# Nanobody substitutions at the interface with a glutaredoxin domain-containing protein

The target is a glutaredoxin domain-containing protein from Actinomycetes: MKNPTPRPSSGMSGLDEWFTLSVTDVAISQNSPITVYSTTWCGYCIRLKKQLSAAGIAYEEVDIEFDQHAADFVGRVNNGNHVVPTVKFPNGATATNPSLAQVKQILAN

The starting binder is a nanobody, numbered sequentially rather than by an antibody scheme: QLQLVESGGGLVQAGGSMRLSCAASRNVDFPSMGWHRQAPGKQRELVAKIEGGTPDYADSVKGRFTISRDNTKNTVYLQMNSLKVEDTAVYYCAAFSETRLILYWGQGTQVTVSS

A model of the two together, with the target as the first chain:
Amino acid sequence: MKNPTPRPSSGMSGLDEWFTLSVTDVAISQNSPITVYSTTWCGYCIRLKKQLSAAGIAYEEVDIEFDQHAADFVGRVNNGNHVVPTVKFPNGATATNPSLAQVKQILAN
Amino acid sequence: QLQLVESGGGLVQAGGSMRLSCAASRNVDFPSMGWHRQAPGKQRELVAKIEGGTPDYADSVKGRFTISRDNTKNTVYLQMNSLKVEDTAVYYCAAFSETRLILYWGQGTQVTVSS
Repeated sequence: MKNPTPRPSSGMSGLDEWFTLSVTDVAISQNSPITVYSTTWCGYCIRLKKQLSAAGIAYEEVDIEFDQHAADFVGRVNNGNHVVPTVKFPNGATATNPSLAQVKQILAN
Repeated sequence: QLQLVESGGGLVQAGGSMRLSCAASRNVDFPSMGWHRQAPGKQRELVAKIEGGTPDYADSVKGRFTISRDNTKNTVYLQMNSLKVEDTAVYYCAAFSETRLILYWGQGTQVTVSS
């Protein structure tokens, strides 16, 4: 399934910067974009999204102010705190307030 | 543990007024505080926020609701005038800590506007 409509929260689709995992090992992760959990009040979120877009890394944005299921998820991976930015990767890994370099490193694994 | 505690909700007749308060349990730097609401079966929506003393309002409440902060402050207020039945919802206080990168929510206070 493809999402043909780009959104402000979705950066450019994954070009060669996306690492390829074995299909048999990561059928559930697929080549989905990463998910950036954010709020509009978060300066680090704004900077990370700009960096991802400039690097051509596709992402979906979820504003946890308005999505209780997403906020609950963010809480679960951050010891009960709604910490933003939190990034979810296609393989199910998460990173809390990562740098662009850390995002690239996790994608390359 | 930092908590946001709302007060002031309850039952009010349409056309009436109500004031909500929200206080942080600890003195933390919150550049932004605000109010959201969620009616049964609907998504949570922004009602009002105040960033650095500048208020901003949802279109549905402009001219009727006023957000303000206490000067010392970890307390935010929402004055709600000319209340309508469609204002019935659970009202949630929210605040964001830039130093902790945490979005905090209150537990919510029910506002019920009867016709």

Every structure and every effect on binding described here is a computational prediction, not a measurement.

## CDR3 and its neighbours around target Trp41

The starting nanobody serves as the first template. After p.Ala94Thr, in CDR3, the modelled interface is plausibly as stable as before. Binder Ala94 packs against target Trp41, whereas threonine only grazes the ring, and binder Leu103 also loses its packing there. These losses carry no evident cost, and the template keeps Ala94.

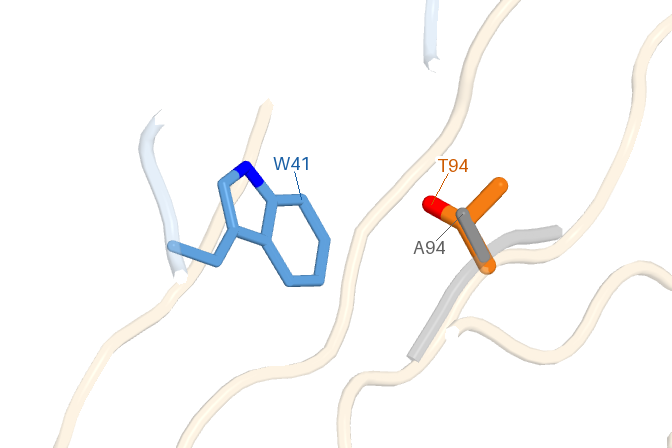
The p.Ala94Thr substitution beside target Trp41, with the old side chain in gray, the new one in orange and the target in blue. Each close-up shows one of several predicted models, with close polar atoms joined by dashes; the text follows the consensus of the predictions, so the two can differ.

The p.Leu103Phe variant, also in CDR3, is predicted to enhance affinity. Leucine lies against target Thr39, Trp41, Ile64 and Glu65, and its backbone hydrogen-bonds to that of target His82. Phenylalanine keeps all of this except the Ile64 contact, while binder framework residue His36 gains packing on target Glu65. A flat aromatic ring may fit this surface better than a branched chain. This design becomes the template.

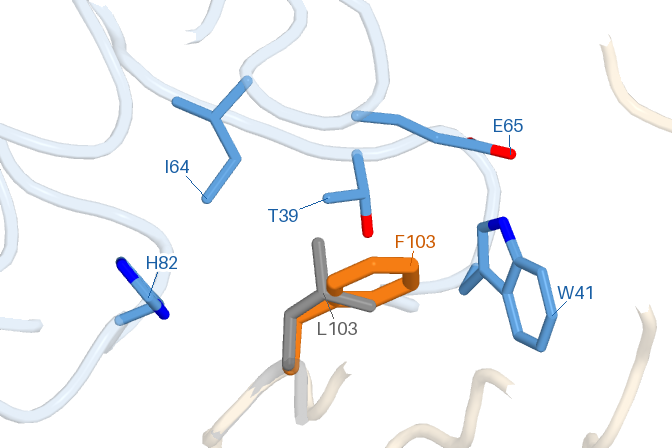
The p.Leu103Phe substitution with target Thr39, Trp41, Ile64, Glu65 and His82.

Combining p.Ser32Phe in CDR1, p.Lys49Gln in CDR2, and p.Phe96Arg and p.Ile102Leu in CDR3 is predicted to hurt binding severely. In the template, binder Ser32, Lys49 and Phe96 all rest on target Trp41, Phe96 also reaches target Cys42 and Val84, and binder Ile102 meets target Asn81. The variant cannot be placed reliably on the target, so its contacts are unknown. Disturbed packing around Trp41 is a possible cause, and the template stays unchanged.

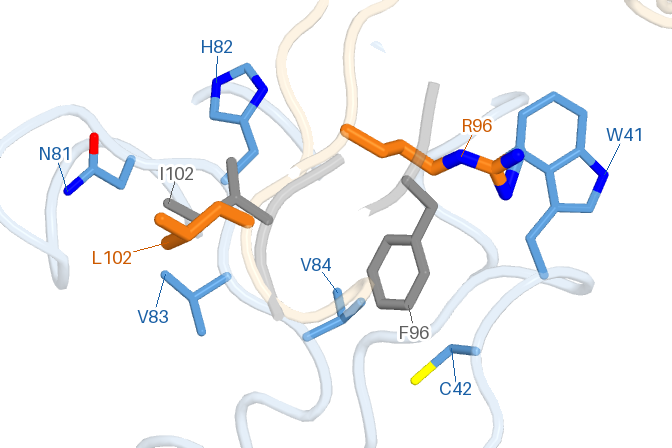
The p.Ile102Leu and p.Phe96Arg substitutions with target Trp41, Cys42, Asn81 and Val84.

The p.Phe103Trp substitution greatly reduces predicted affinity for the target. Tryptophan keeps the backbone bond to target His82, adds a hydrogen bond to Thr39 and reaches Ile64, while binder Lys49 gains a salt bridge to target Glu65. However, binder residues 103 and 94 both stop packing on target Trp41. The larger ring system may not fit without disrupting that packing, which the added polar contacts apparently cannot replace. Phe103 is retained.

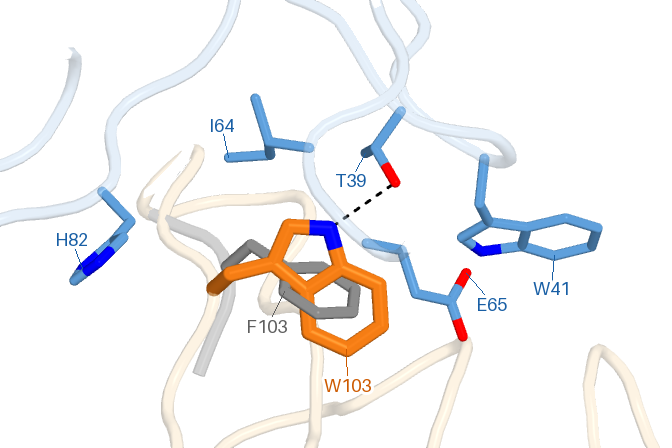
The p.Phe103Trp substitution with target Thr39, Trp41, Ile64, Glu65 and His82.

## CDR3 along target Tyr44 and Val84

For p.Leu101Phe, in CDR3, the computed effect on binding is neutral. Both side chains lie against target Tyr44 and Asn97, and both residues form a main-chain hydrogen bond with target Val84. The site seems to have room for a ring without rewarding it, and the template keeps Leu101.

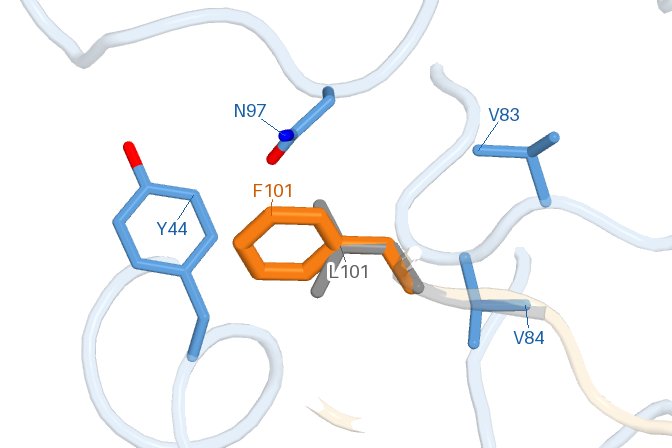
The p.Leu101Phe substitution with target Tyr44, Val83, Val84 and Asn97.

With p.Ser32Arg in CDR1 and p.Arg100Lys, p.Leu101Ala and p.Phe103His in CDR3, the complex is expected to be much looser than with the template. Binder Arg32 adds a hydrogen bond to the backbone of target Trp41, binder Glu98 gains a backbone hydrogen bond with target Tyr44, and binder residue 100 remains marginal to target Val83. Meanwhile, Ala101 no longer reaches target Asn97, and the smaller, more polar His103 loses target Trp41. That last loss echoes the tryptophan design, but no single substitution can be blamed. None is kept.

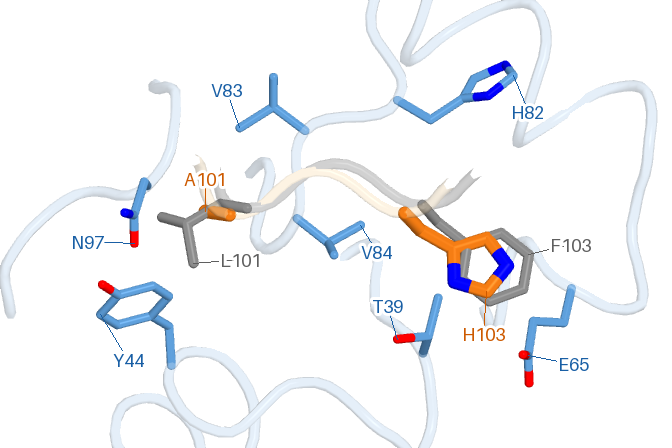
The p.Phe103His and p.Leu101Ala substitutions with target Thr39, Tyr44, Glu65, His82, Val84 and Asn97.

## The CDR surface facing target Trp41, Cys42 and Val84

After p.Ser32Lys, p.Lys49Val, p.Ala95Met and p.Phe96Leu, spread over all three CDRs, the modelled interface is plausibly far less stable. Binder Lys32 and Val49 still pack on target Trp41, with Lys32 also bonding to its backbone, and binder Arg44 gains contact with target Phe66. Met95, like alanine, only brushes Trp41. Leu96 barely reaches target Trp41, Cys42 and Val84, where phenylalanine packs closely. Loosening this nonpolar cluster may contribute, and the design is set aside.

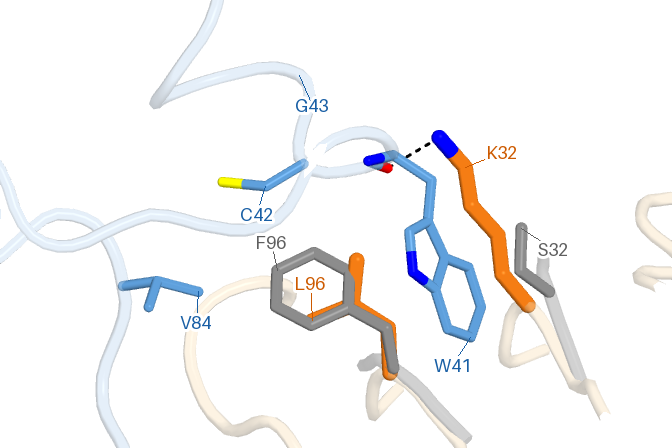
The p.Phe96Leu and p.Ser32Lys substitutions with target Trp41, Cys42, Gly43 and Val84.

The p.Ala94Val variant is computed to be an affinity-enhancing change. Valine packs on target Trp41 as alanine does, so the contacts alone do not explain the gain. Threonine has nearly the same shape but brings no benefit, which suggests that extra bulk helps here when it is wholly nonpolar. Val94 joins Phe103 in the template.

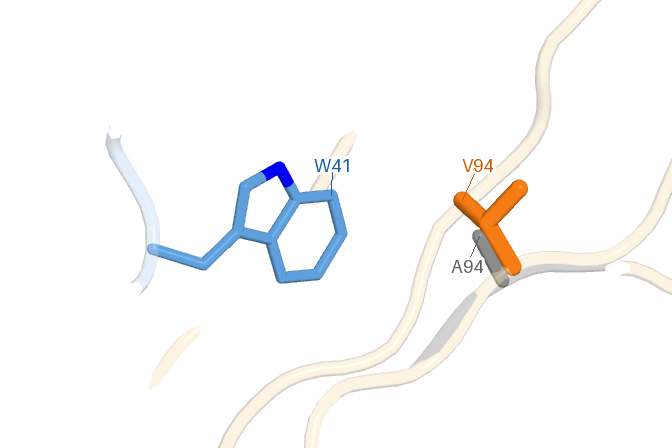
The p.Ala94Val substitution beside target Trp41.

Together, p.Thr54Ser in CDR2 and p.Phe96Met, p.Ser97Asp and p.Phe103Leu in CDR3 are predicted to hurt binding badly. Binder residues 54 and 97 make no lasting contact with the target before or after. Met96 holds target Trp41 and Val84 but loses Cys42, and Leu103 trades target Trp41 for Ile64. Removing both aromatic rings is a reasonable explanation, consistent with the earlier preference for Phe103, although indirect effects of the other substitutions remain possible. The template stands.

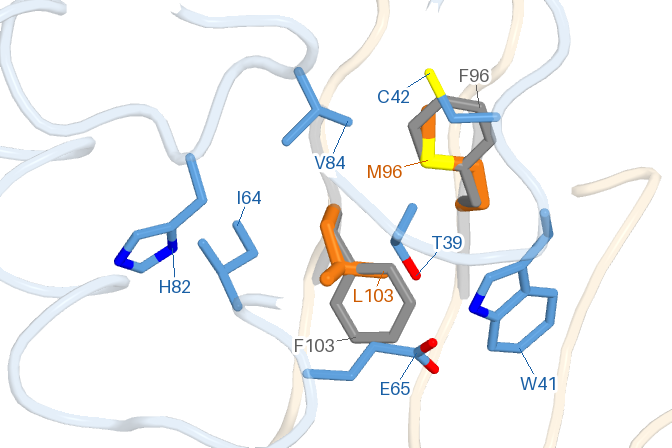
The p.Phe103Leu and p.Phe96Met substitutions with target Thr39, Trp41, Cys42, Ile64, Glu65 and Val84.

The CDR3 substitutions p.Phe96Ile, p.Leu101Lys, p.Ile102Phe and p.Phe103Leu sharply reduce predicted affinity. In the template, these positions cover target Trp41, Tyr44, Asn81 and neighbouring residues. No dependable binding geometry emerges for the variant, so new contacts cannot explain the result. The design again removes binder Phe96 and Phe103, and it is not carried forward.

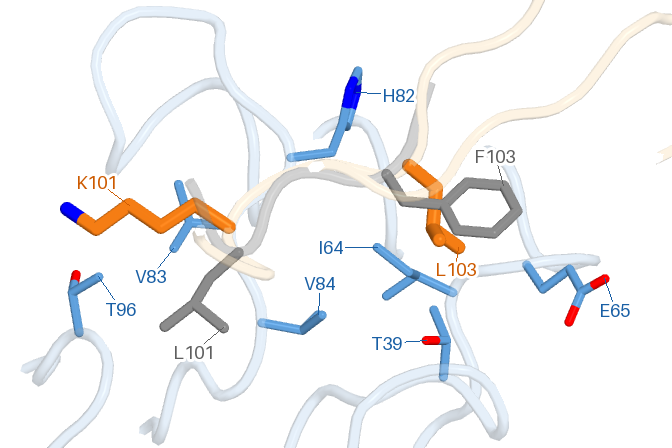
The p.Leu101Lys and p.Phe103Leu substitutions, laid onto the template's pose, with target Thr39, Ile64, Glu65, His82, Val84 and Thr96.

For p.Phe96Glu, p.Arg100Gly, p.Leu101Glu and p.Ile102Gly, all in CDR3, the computed effect is strongly unfavorable for binding. The position of this variant on the target is also uncertain. Carboxylates replace hydrophobic side chains that face target Trp41 and Tyr44, and such charges are costly to bury. The glycines remove side chains near target Val83 and Asn81 and may make the loop more flexible. Either effect could contribute, and the template is unchanged.

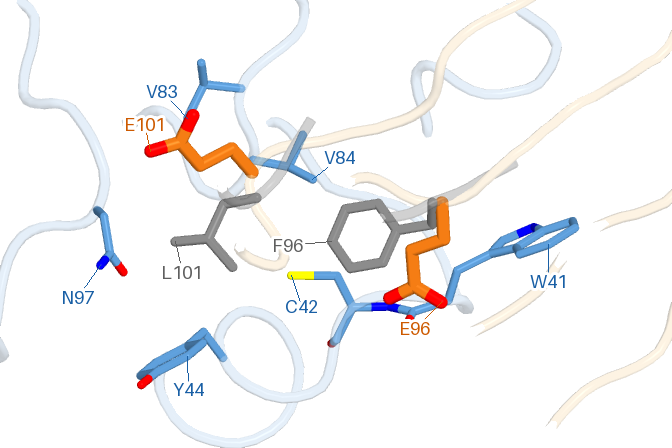
The p.Leu101Glu and p.Phe96Glu substitutions, laid onto the template's pose, with target Trp41, Cys42, Tyr44, Val84 and Asn97.

## CDR1 and CDR2 beside target Trp41

With p.Pro31Ser and p.Ser32Gly in CDR1, p.Glu51Leu in CDR2 and p.Leu101Met in CDR3, the modelled complex is likely tighter than with the template. Binder Glu51 has no persistent target contact, whereas Leu51 packs on target Trp41. Gly32 gives up most of serine's contact with that residue, and binder residue 31 stays disengaged. Met101 keeps leucine's contacts and adds packing on target Val84. New hydrophobic cover for Trp41 is an attractive explanation, but its contribution is not isolated. All four substitutions enter the template.

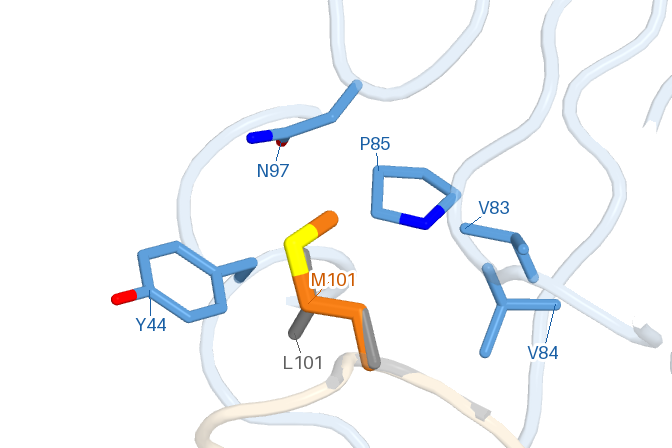
The p.Leu101Met substitution with target Tyr44, Val83, Val84, Pro85 and Asn97.

After p.Gly32Phe, the predicted interface is plausibly much less stable. Phenylalanine packs on target Trp41 where glycine hardly reaches it, but binder Val94 and Phe96 lose their own hold on that ring, and Met101 loses its packing on target Val84. Binder Phe96 gains target Thr39, and Lys49 forms a salt bridge with target Glu65. The bulky newcomer appears to compete with CDR3 for Trp41, displacing more useful contacts than it supplies. Gly32 stays.

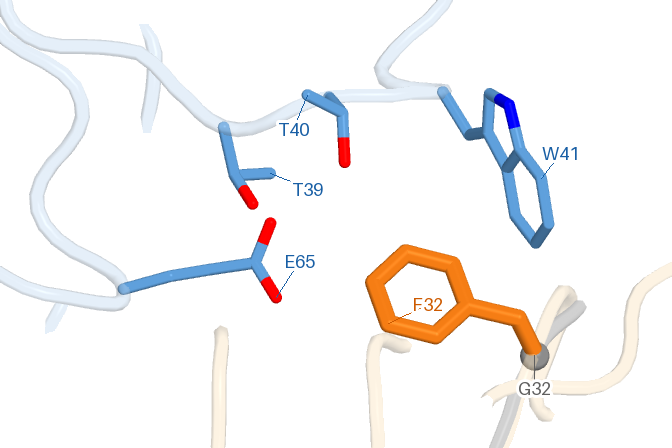
The p.Gly32Phe substitution, with the template laid onto the new pose, near target Thr39, Thr40, Trp41 and Glu65.

## CDR3 against target Trp41 to Tyr44

The p.Phe96Arg variant is predicted to be an affinity-reducing change. Arginine still lies against target Trp41 and Cys42, but it exchanges packing on target Val84 for a hydrogen bond to that residue's backbone. Binder Met101 also stops packing on Val84. A polar bond seems a poor replacement for an aromatic ring on this nonpolar patch, and Phe96 is retained.

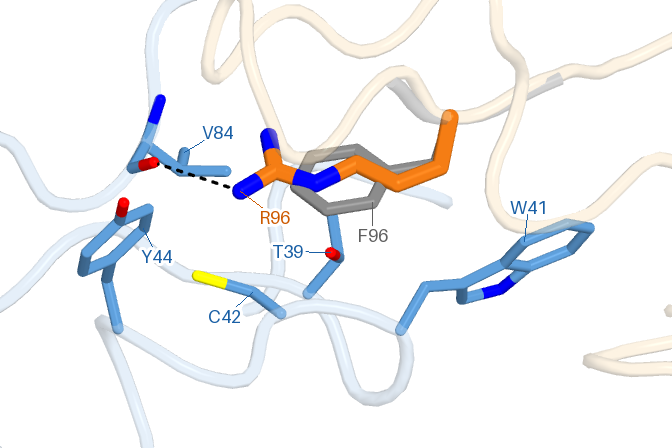
The p.Phe96Arg substitution with target Thr39, Trp41, Cys42, Tyr44 and Val84.

The p.Met101Gly change is expected to be neutral for binding. Glycine loses the packing on target Tyr44, Val84 and Asn97, leaving only the main-chain hydrogen bond to Val84. Together with the neutral phenylalanine design, this suggests that the side chain at binder position 101 contributes little despite its contacts. The template keeps Met101.

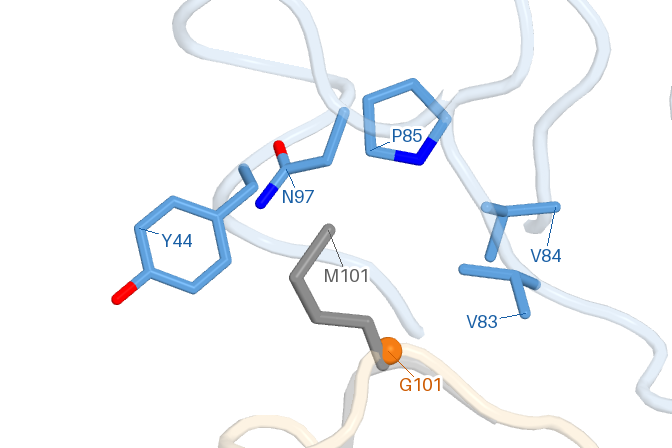
The p.Met101Gly substitution with target Tyr44, Val83, Val84, Pro85 and Asn97.

The p.Glu98Asp substitution, in CDR3, is neutral with respect to predicted affinity. Binder Glu98 hydrogen-bonds to the backbone of target Gly43 and rests on Tyr44. Aspartate, shorter by a methylene, loses the bond and only skims the ring. These contacts appear dispensable, perhaps because water can satisfy the same polar groups. Glu98 remains in the template.

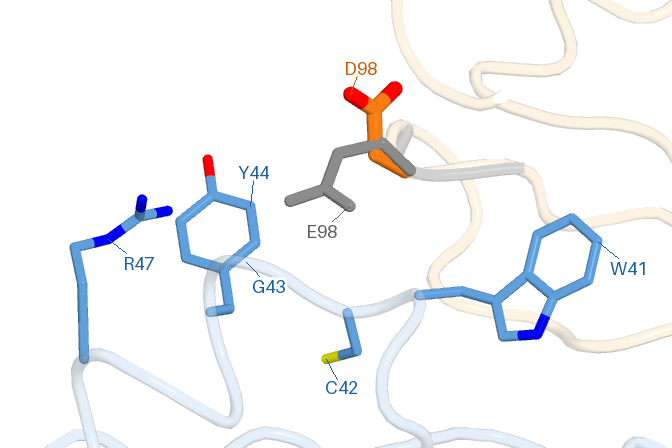
The p.Glu98Asp substitution with target Trp41, Cys42, Gly43, Tyr44 and Arg47.

For p.Phe96Leu, the computed effect is unfavorable for binding. Leucine keeps target Trp41 but loses Cys42 and Val84, and binder Met101 again loses its packing on Val84. Hydrophobicity alone therefore seems insufficient. As the arginine design also suggests, the position may need a broad ring that packs across the whole patch. The template is unchanged.

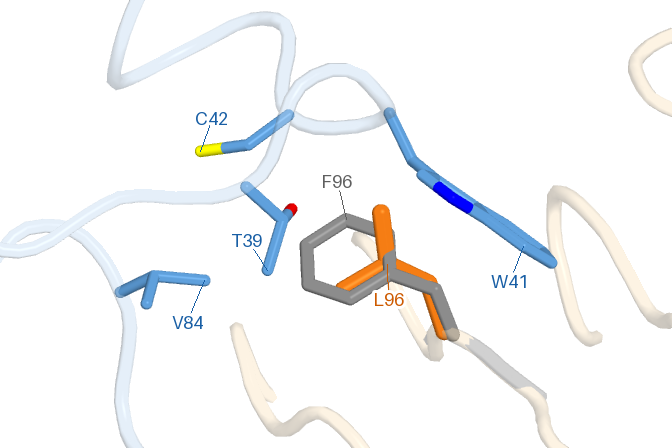
The p.Phe96Leu substitution with target Thr39, Trp41, Cys42 and Val84.

## The interface as a whole

The best design carries p.Pro31Ser, p.Ser32Gly, p.Glu51Leu, p.Ala94Val, p.Leu101Met and p.Leu103Phe. It is predicted to bind far better than the starting nanobody, and its interface is modelled with confidence.

Its sequence is: QLQLVESGGGLVQAGGSMRLSCAASRNVDFSGMGWHRQAPGKQRELVAKILGGTPDYADSVKGRFTISRDNTKNTVYLQMNSLKVEDTAVYYCVAFSETRMIFYWGQGTQVTVSS

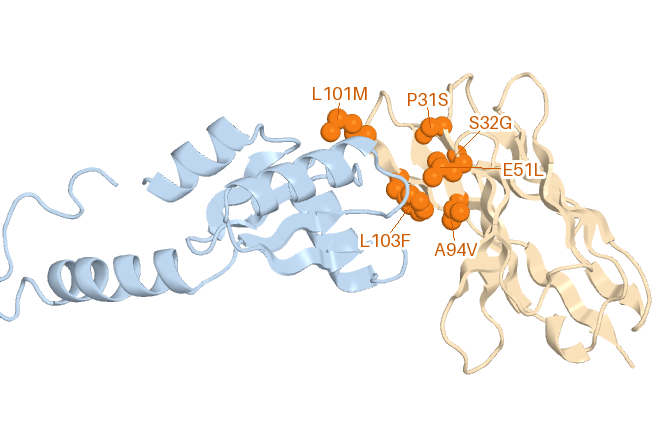
The whole final complex, with the target in pale blue, the binder in pale orange and the side chains that differ from the start as orange spheres.

The predictions favor a binder that surrounds target Trp41 with closely fitted, mostly nonpolar side chains. The clearest preferences are phenylalanine at binder position 96, spanning target Trp41, Cys42 and Val84, phenylalanine at 103, against target Thr39, Trp41 and Glu65, and valine at 94. Binder Lys49 and Leu51 complete this cluster beside a small residue at 32, although Leu51 and Gly32 are favored only as part of a group.

The backbone bonds from binder residues 101 and 103 to target Val84 and His82 persist in the best design. So do the contacts of binder Ile102 with target Asn81 and of framework His36 and Trp105 around target Glu65, although none of these is tested alone. Binder position 101 tolerates very different side chains, and position 98 accepts a shorter acid.

The predictions disfavor phenylalanine at binder position 32, tryptophan at 103, leucine or arginine at 96, and combined substitutions that remove Phe96 or Phe103. In these models, an added hydrogen bond or salt bridge does not make up for disrupted aromatic packing around target Trp41.